# Minibinder substitutions against a response regulatory domain-containing protein

The target is a bacterial response regulatory domain-containing protein.

Target sequence: MSKIYTVLLVDDDPDYLFHVAFYLRKAGFEVIAVESQAEAEQVIAKMKPDIAIFDLMMESDDSGFILCYKLKRKYPEVPVILATAVSRETGITFGLSGGQDRDWIRADLYLEKGVRPEQMELEIRKLLKI

Starting binder: NEFRELFDEVERLISSGKFSVSDIFRLLNKMINFLIKKGGEISDEEFEQLLKLAREIFRKIRKAAQ

Folding the sequences together gives this model.
């Protein structure tokens, strides 16, 4: 299959945005990289990405939460990765406790921003089933 | 319904004042997972109610980082 998949990548850290976008483009993805919630909303209004990666806590703490809702409202089938630096910023790791947390413990829905771009590519391919 | 059950659980824990940091992240995880799986099925009003609780959780995470 020679389809080129489009990734919507949203993060207000331009260095992170550049490095991840650069790697994913080299891996064969089309990447729409934007630095703000407002720009991301404009992209979502105009076209359907194959997958979206949102920074959970940008300049506004709730930006990733809002974007996830808006994307799923319009394109419920498009997978979303929420990226976060919360563990690094707080020293708090997400624990594996109780049965109700089992669906969350997978990195394919909620990912540390510090992961290598290779890991990001792997998670993208898993969610796209390619 | 699933939205009301989630909302009540999150609101109850936040209101109690007796919760660990692990509880905070567990609830955030449940809210995000709900949005990923069911976000297209809830009303804007229901989303705004959930967003208010999420903002409380984010506020507590930020405080814990200080």
């Amino acid at each position: 299959m020679s389809k080129i998949y489009t990734v919507l990548l949203v993060d207000d850290d331009p260095d992170y945005l550049f490095h991840v976008a650069f790697y994913l483009r080299k891996a064969g993805f089309e990447v729409i990289a934007v630095e703000s919630q407002a720009e991301a909303e404009q992209v979502i209004a105009k076209m359907k990405p194959d997958i979206a990666i949102f920074d959970l806590m940008m300049e506004s703490d709730d930006s990733g939460f809002i974007l996830c809702y808006k994307l799923k409202r319009k394109y419920p089938e498009v997978p979303v990765i929420l990226a976060t630096a919360v563990s690094r910023e707080t020293g708090i790791t997400f624990g594996l406790s109780g049965g109700q947390d089992r669906d969350w413990i997978r990195a394919d829905l909620y990912l540390e921003k510090g992961v290598r771009p290779e890991q990001m590519e792997l998670e993208i391919r898993k969610l796209l089933k390619i | 319904n699933e939205f009301r059950e989630l909302f009540d659980e999150v609101e109850r824990l936040i209101s109690s004042g007796k919760f660990s940091v692990s509880d905070i992240f567990r609830l955030l995880n449940k809210m995000i997972n709900f949005l990923i799986k069911k976000g297209g099925e809830i009303s804007d009003e229901e989303f705004e109610q959930l967003l208010k609780l999420a903002r409380e959780i984010f506020r507590k995470i930020r405080k814990a980082a200080q």

All structures and outcomes here are computed predictions, with no experimental confirmation.

## Around target F65 and I92

Let's talk about L35Y and L51K. In the starting binder, the initial working design, L35 touches target F65 and Y69, and L51 touches target D62, F65 and I66. The pair is predicted to hurt binding. No reliable bound arrangement emerges, perhaps because bulk or charge disrupts this largely hydrophobic patch.

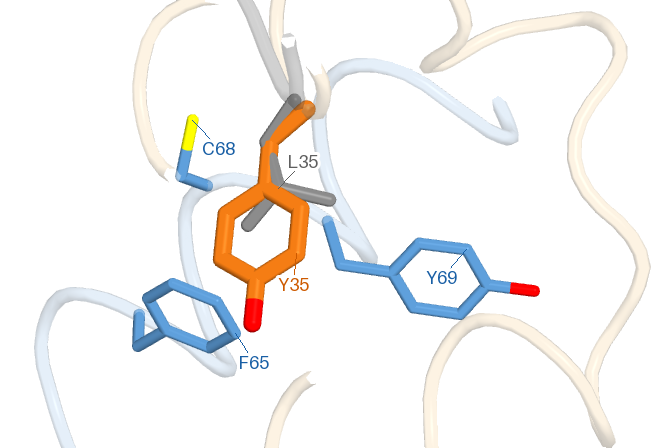
L35Y overlaid on the earlier pose, with the old side chain gray, the new one orange and target F65, C68 and Y69 blue. Each close-up shows one of several predicted models, with close polar atoms joined by dashes; the text follows the consensus of the predictions, so the two can differ.

The next candidate combines E9A, F25Y, D44N and R62H. Binder E9 has no regular partner, while F25 touches target V86, I92 and F94, D44 hydrogen-bonds to target Y69, and R62 touches target M57 and pairs with D61. The modelled complex binds less tightly than the working design. Its geometry is uncertain, though lost charge pairing could contribute.

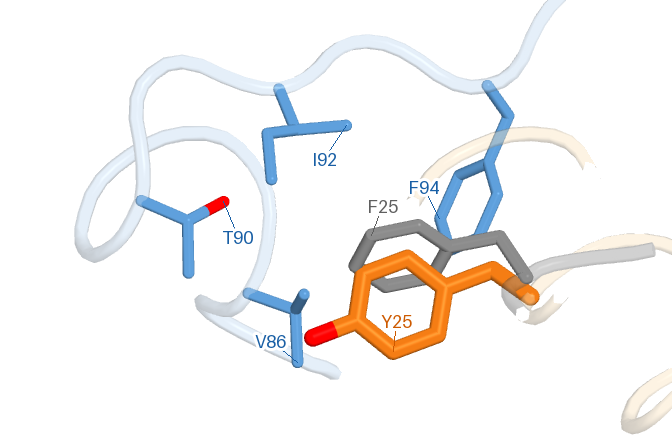
F25Y overlaid on the earlier pose, beside target V86, I92 and F94.

R26M changes a residue with no lasting contact, and A54Y enlarges an alanine resting on target F65. Carrying both, the complex appears far more stable in prediction, and this becomes the working design. Binder Y54 covers target D62 and F65 and hydrogen-bonds to the D61 backbone, while binder M26 stays unengaged. The tyrosine probably helps by filling space and anchoring its hydroxyl, although neither substitution is tested alone.

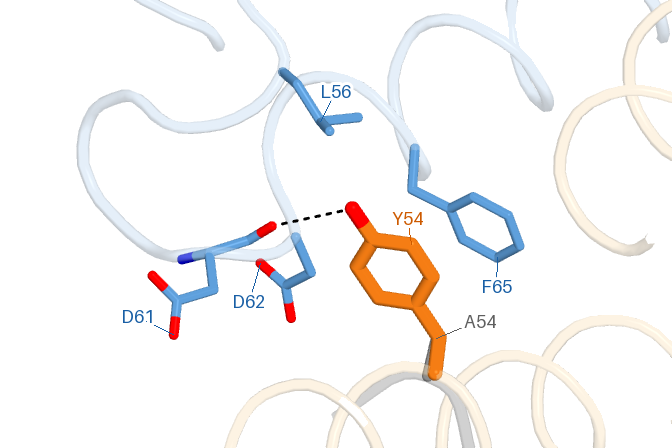
A54Y beside target L56, D61, D62 and F65.

V21I and I61A alter a valine lying against target I92 and an isoleucine grazing target T90. With them, the binder forms a weaker predicted interaction than the working design. Binder I21 still meets target I92, and A61 grazes target T90 and I92, so the contacts leave the decline unexplained.

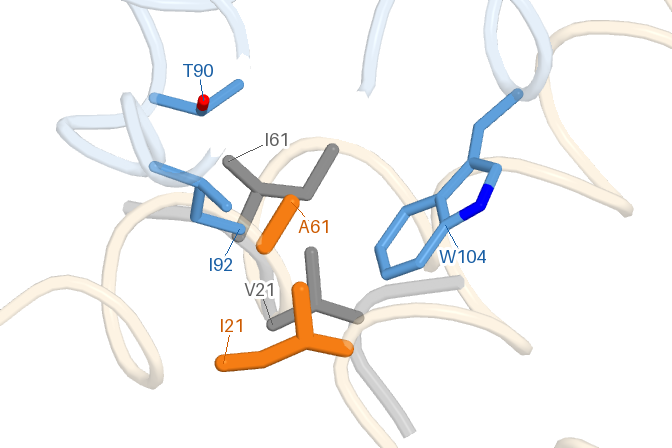
V21I and I61A near target T90, I92 and W104.

Consider F25V and K37I, where F25 spans target V86, I92 and F94 and K37 has no regular partner. Together they are expected to hurt binding. Binder I37 reaches target W104, but V25 retains only target F94. In these surroundings, valine may cover too little of the hydrophobic patch.

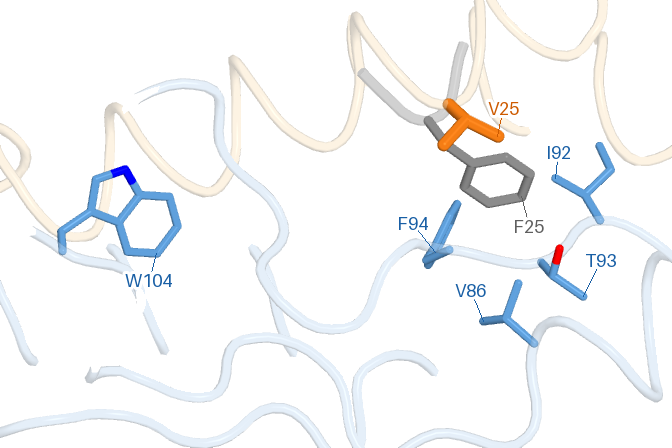
F25V beside target V86, I92 and F94.

F25Y, N29D, K37T and A65I come together. Binder F25 sits on that same patch, N29 touches target W104, K37 is free and A65 grazes target T90. This complex is predicted to bind far less tightly. Although I65 settles onto target T90, Y25 loses target V86 and D29 only brushes target Y110. A carboxylate beside hydrophobic surface may be costly.

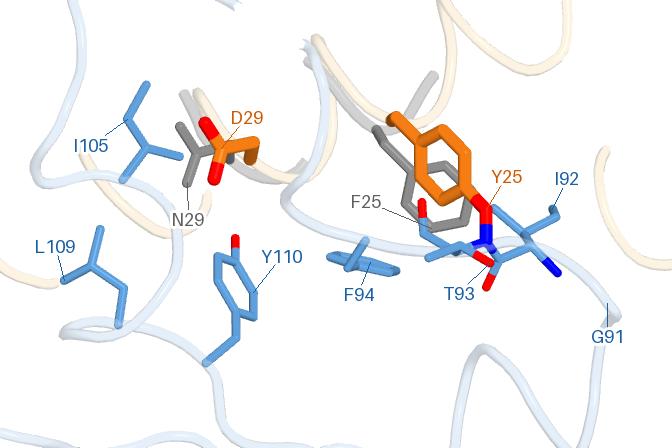
F25Y and N29D near target I92, F94 and Y110.

## The target helix from D62 to R73 and its surroundings

F47L and L51I reshape the binder's third helix, where F47 touches target F65, I66 and Y69, and L51 touches target D62, F65 and I66. Carrying them, the modelled complex appears far less stable, and the binder cannot be placed reliably. Both replacements are hydrophobic, which suggests that shape matters here too.

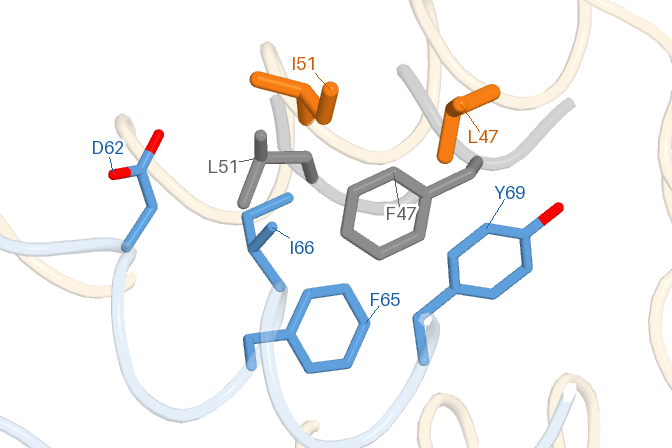
L51I and F47L with target D62, F65, I66 and Y69.

F47Y adds a hydroxyl to that ring, and R55H replaces an arginine salt-bridged to target D62. The binder's predicted interaction is far weaker than that of the working design. No dependable pose results; burying a hydroxyl or losing the positive charge could each be responsible.

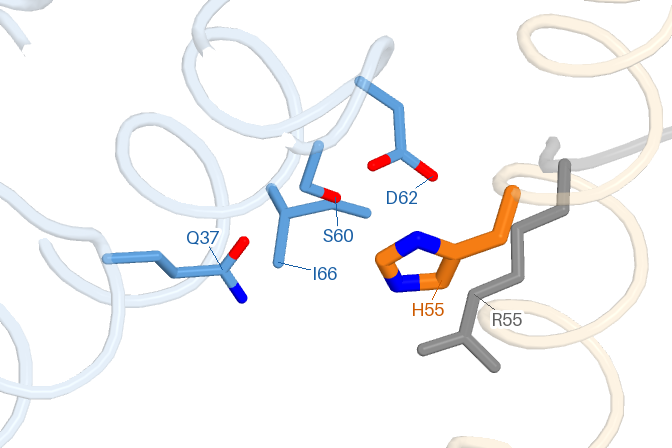
R55H near target Q37, S60, D62 and I66.

Next come N29I and G40D. Binder N29 touches target W104, and G40 skims target K72 and R73. The pair is predicted to hurt binding. I29 meets target W104 and I105, and D40 meets target P76, but binder N33 and I36 leave target L109, and L35 leaves target C68. The new contacts may come at the price of shifting the second helix.

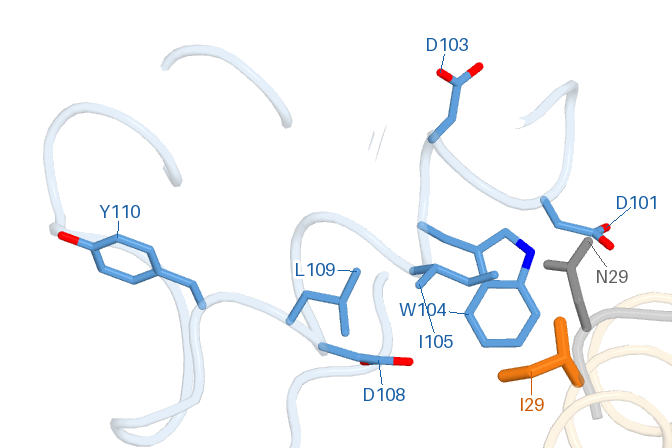
N29I among target W104, I105, L109 and Y110.

F47L and R55D change the ring on target F65, I66 and Y69 and the arginine paired with target D62. The computed complex binds far less tightly than the working design. Its arrangement is unresolved, but aspartate would plausibly repel target D62, on top of any cost of losing the ring.

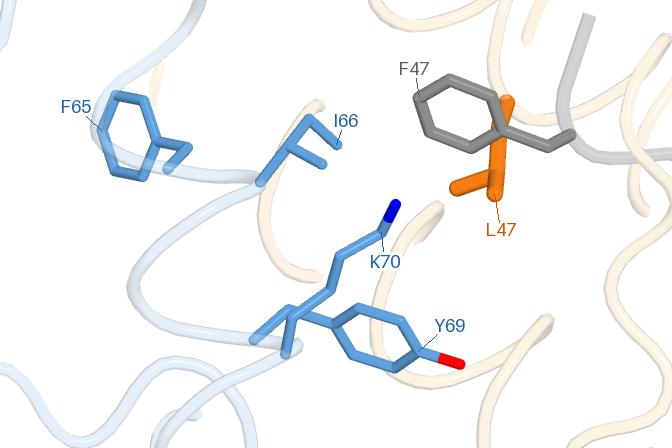
F47L with target F65, I66, Y69 and K70.

The following candidate carries F25P, G39E, F47K and R55L. These replace the ring on target V86, I92 and F94, a glycine skimming target Y69, K72 and R73, the ring on the target F65 patch, and the partner of target D62. The predicted complex appears far less stable and has no trustworthy pose. A proline within a helix and a lysine on hydrophobic surface are both likely liabilities.

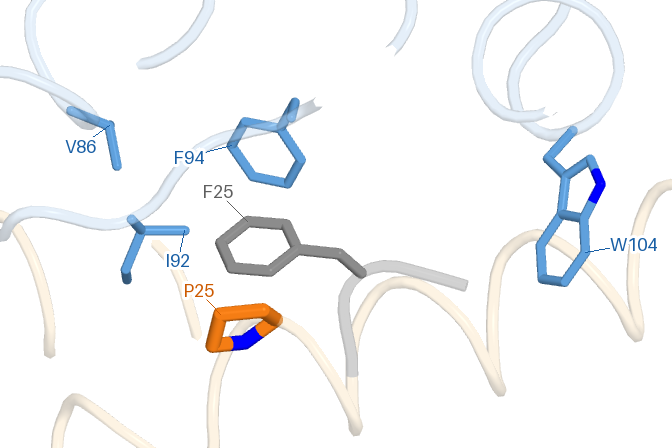
F25P with target V86, I92, F94 and W104.

F25V, I32V, G40T and F58M span the interface. Binder F25 covers the target I92 patch, I32 touches target F65, L82 and Y110, G40 skims target K72 and R73, and F58 touches target M57 and D61. The resulting interaction is predicted to be far weaker. V32 and M58 keep those partners, but V25 moves to target I105, T40 meets target P76, and binder D44 loses its backbone hydrogen bond to target Y69. The binder may have shifted, with no single substitution clearly responsible.

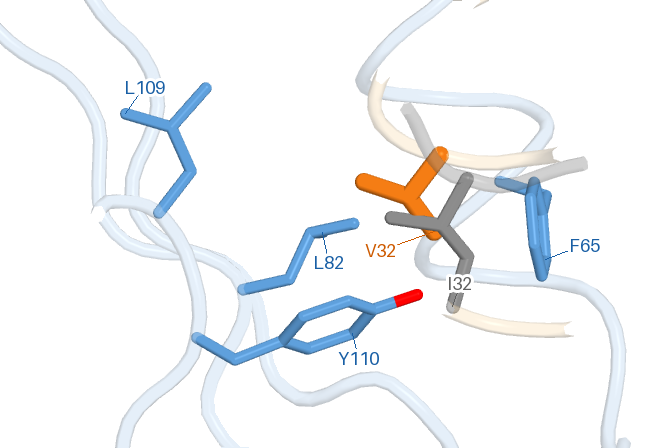
I32V against target F65, L82, L109 and Y110.

Take I42V with F47I. The binder's loop residue I42 rests on target Y69 and makes a backbone hydrogen bond to R73, while binder F47 covers target F65, I66 and Y69. The pair is expected to hurt binding greatly. Placement becomes uncertain, possibly because both smaller side chains withdraw support from target Y69.

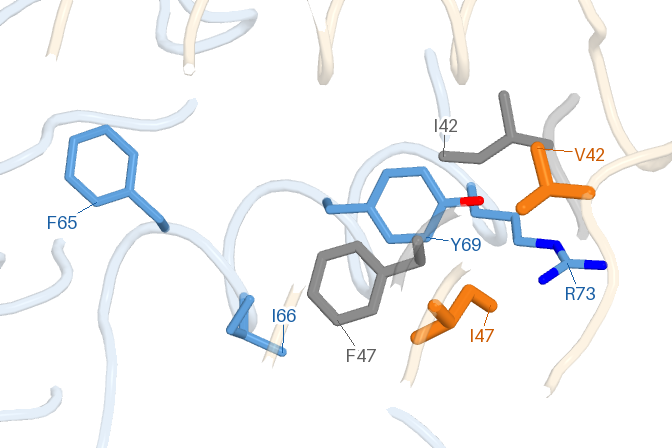
F47I and I42V with target F65, I66, Y69 and R73.

L50T and Y54S change two residues touching target F65; Y54 also meets target D62 and bonds to the D61 backbone. The modelled complex binds far less tightly, with no well-defined arrangement. Small polar side chains probably leave target F65 poorly covered, and serine is unlikely to reach the tyrosine's bonding partner.

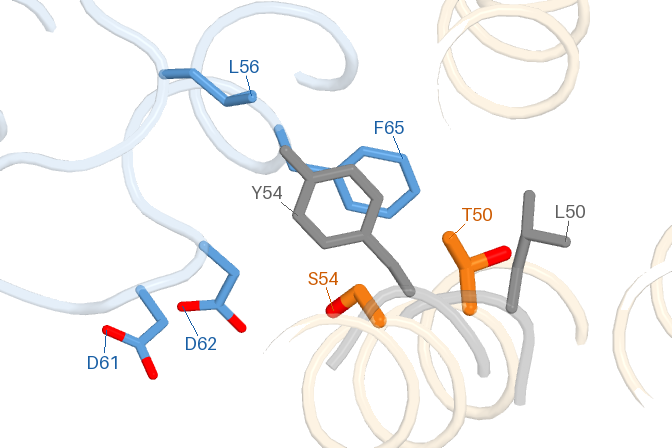
Y54S and L50T with target L56, D61, D62 and F65.

F25R and I36F replace the ring on target V86, I92 and F94 and an isoleucine touching target L109. Carrying them, the complex appears less stable in prediction. R25 touches target T93 and F94 and bonds to the T93 backbone, while F36 reaches target C68, K72, V80, L82 and D108. These gains may not repay the uncovering of target V86 and I92, or binder D44's lost backbone bond to target Y69.

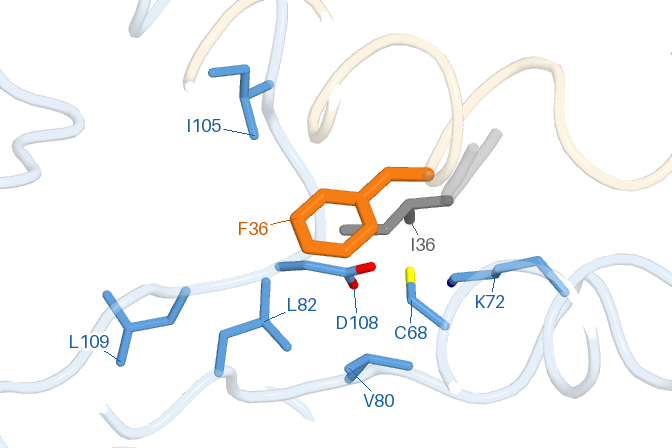
I36F among target C68, K72, V80, L82 and D108.

F47I and A65L alter the ring on target F65, I66 and Y69 and an alanine grazing target T90. This binder forms a far weaker predicted interaction, and its position is unresolved. Every candidate lacking F47 has fared this way, which implicates the ring even though it never changes alone.

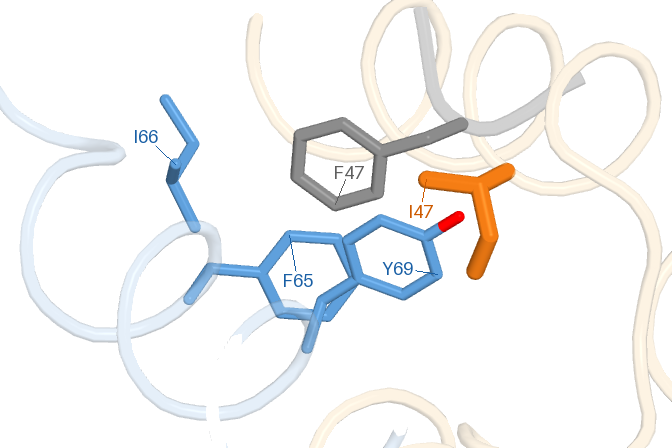
F47I with target F65, I66 and Y69.

## The target loops at L56 and F94

Now consider F25Y, I32M, F58Q and I61S. Binder F25 touches target V86, I92 and F94, I32 touches target F65, L82 and Y110, F58 touches target M57 and D61, and I61 grazes target T90. The set is predicted to hurt binding. M32 adds target L56, and Q58 bonds to the target D61 backbone but loses M57. Y25 trades target I92 and F94 for W104, and S61 disengages. Reduced hydrophobic coverage of the target loops is a plausible cause.

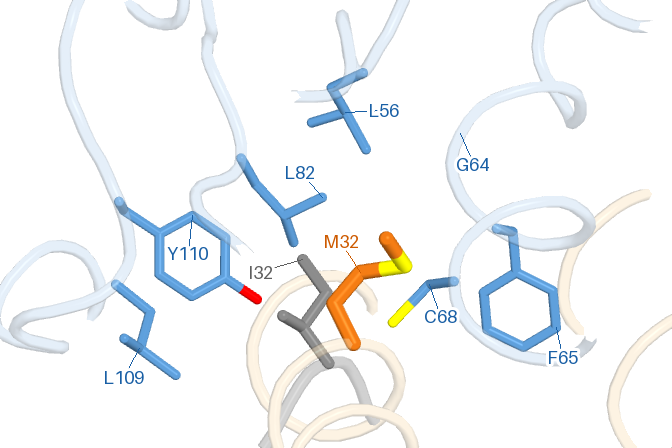
I32M among target L56, F65, L82 and Y110.

S22E changes a serine with no regular partner, and F58M replaces the ring on target M57 and D61. The complex is predicted to bind more tightly, so both substitutions join the working design. M58 keeps the same partners, E22 brushes target L96, and binder N29 gains a hydrogen bond to target Y110. Flexible methionine may fit more easily, but it also appeared in a much poorer candidate, and the contacts do not settle the cause.

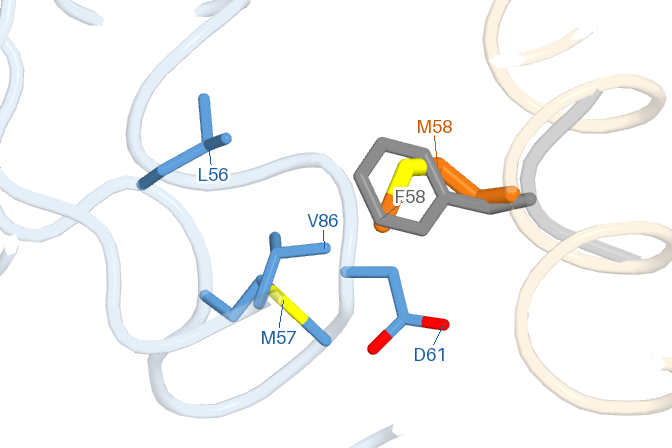
F58M beside target L56, M57, D61 and V86.

V21L, F25V, N29F and I32T run along the binder's second helix. In the working design, V21 touches target I92, and F25 touches target V86, I92 and F94. N29 meets target I105 and bonds to Y110, while I32 touches target L56, L82 and Y110. Carrying all four, the modelled complex appears more stable, and they are kept.

L21 now spans target T90 and I92, V25 retains the old ring's partners, F29 lies against target F94 and Y110, and T32 touches target L56, F65 and L82. Binder E22, M26 and L28 gain target I92, F94 and L56, respectively. Larger neighbours may compensate for the small V25, which would explain why F25V accompanied losses without them.

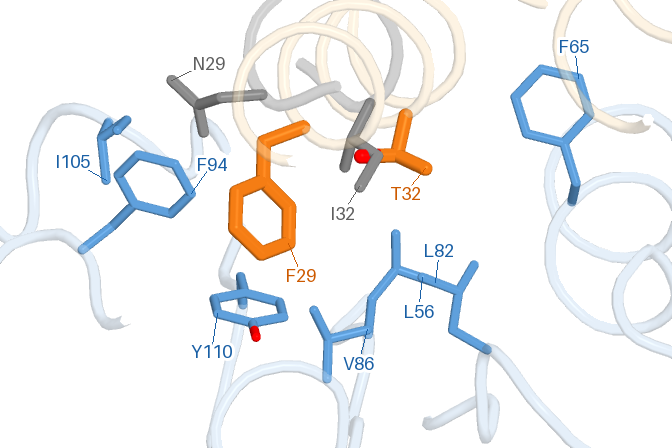
I32T and N29F among target L56, F65, L82, F94 and Y110.

## The whole interface

The best design carries V21L, S22E, F25V, R26M, N29F, I32T, A54Y and F58M, and is predicted to bind far better than the start.

Final sequence: NEFRELFDEVERLISSGKFSLEDIVMLLFKMTNFLIKKGGEISDEEFEQLLKLYREIMRKIRKAAQ

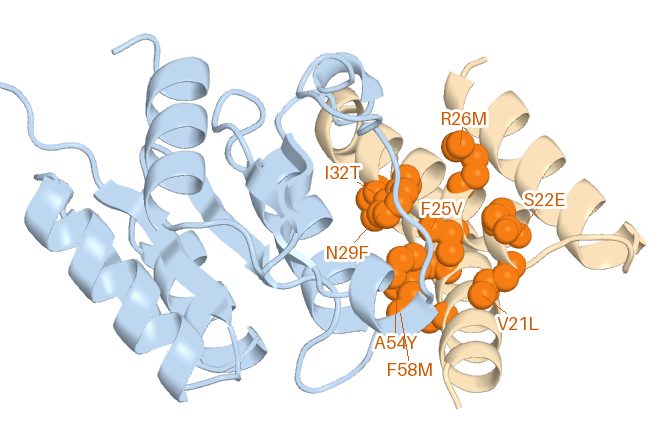
The final complex, with the target pale blue, the binder pale orange and side chains that differ from the start as orange spheres.

The predictions favor close hydrophobic packing over target F65, I66 and Y69, supplied by binder M31, L35, F47, L50 and L51. Phenylalanine appears especially important at 47, and tyrosine at 54 extends this surface while bonding to the target D61 backbone. At the edges, the favored designs keep binder I42 and D44 on target Y69, R55 paired with target D62, and R62 paired with target D61. A hydrophobic residue at 58 suits target M57.

Across target V86, I92, F94 and Y110, the predictions favor a complementary set of nonpolar side chains: binder L21, V25, M26 and F29, with threonine tolerated at 32. These are supported as a combination rather than individually. The predictions argue against replacing F47, shrinking 50 and 54 to small polar residues, removing the arginines that face target acids, or placing polar residues or proline at 25, though each warning comes from candidates with several substitutions.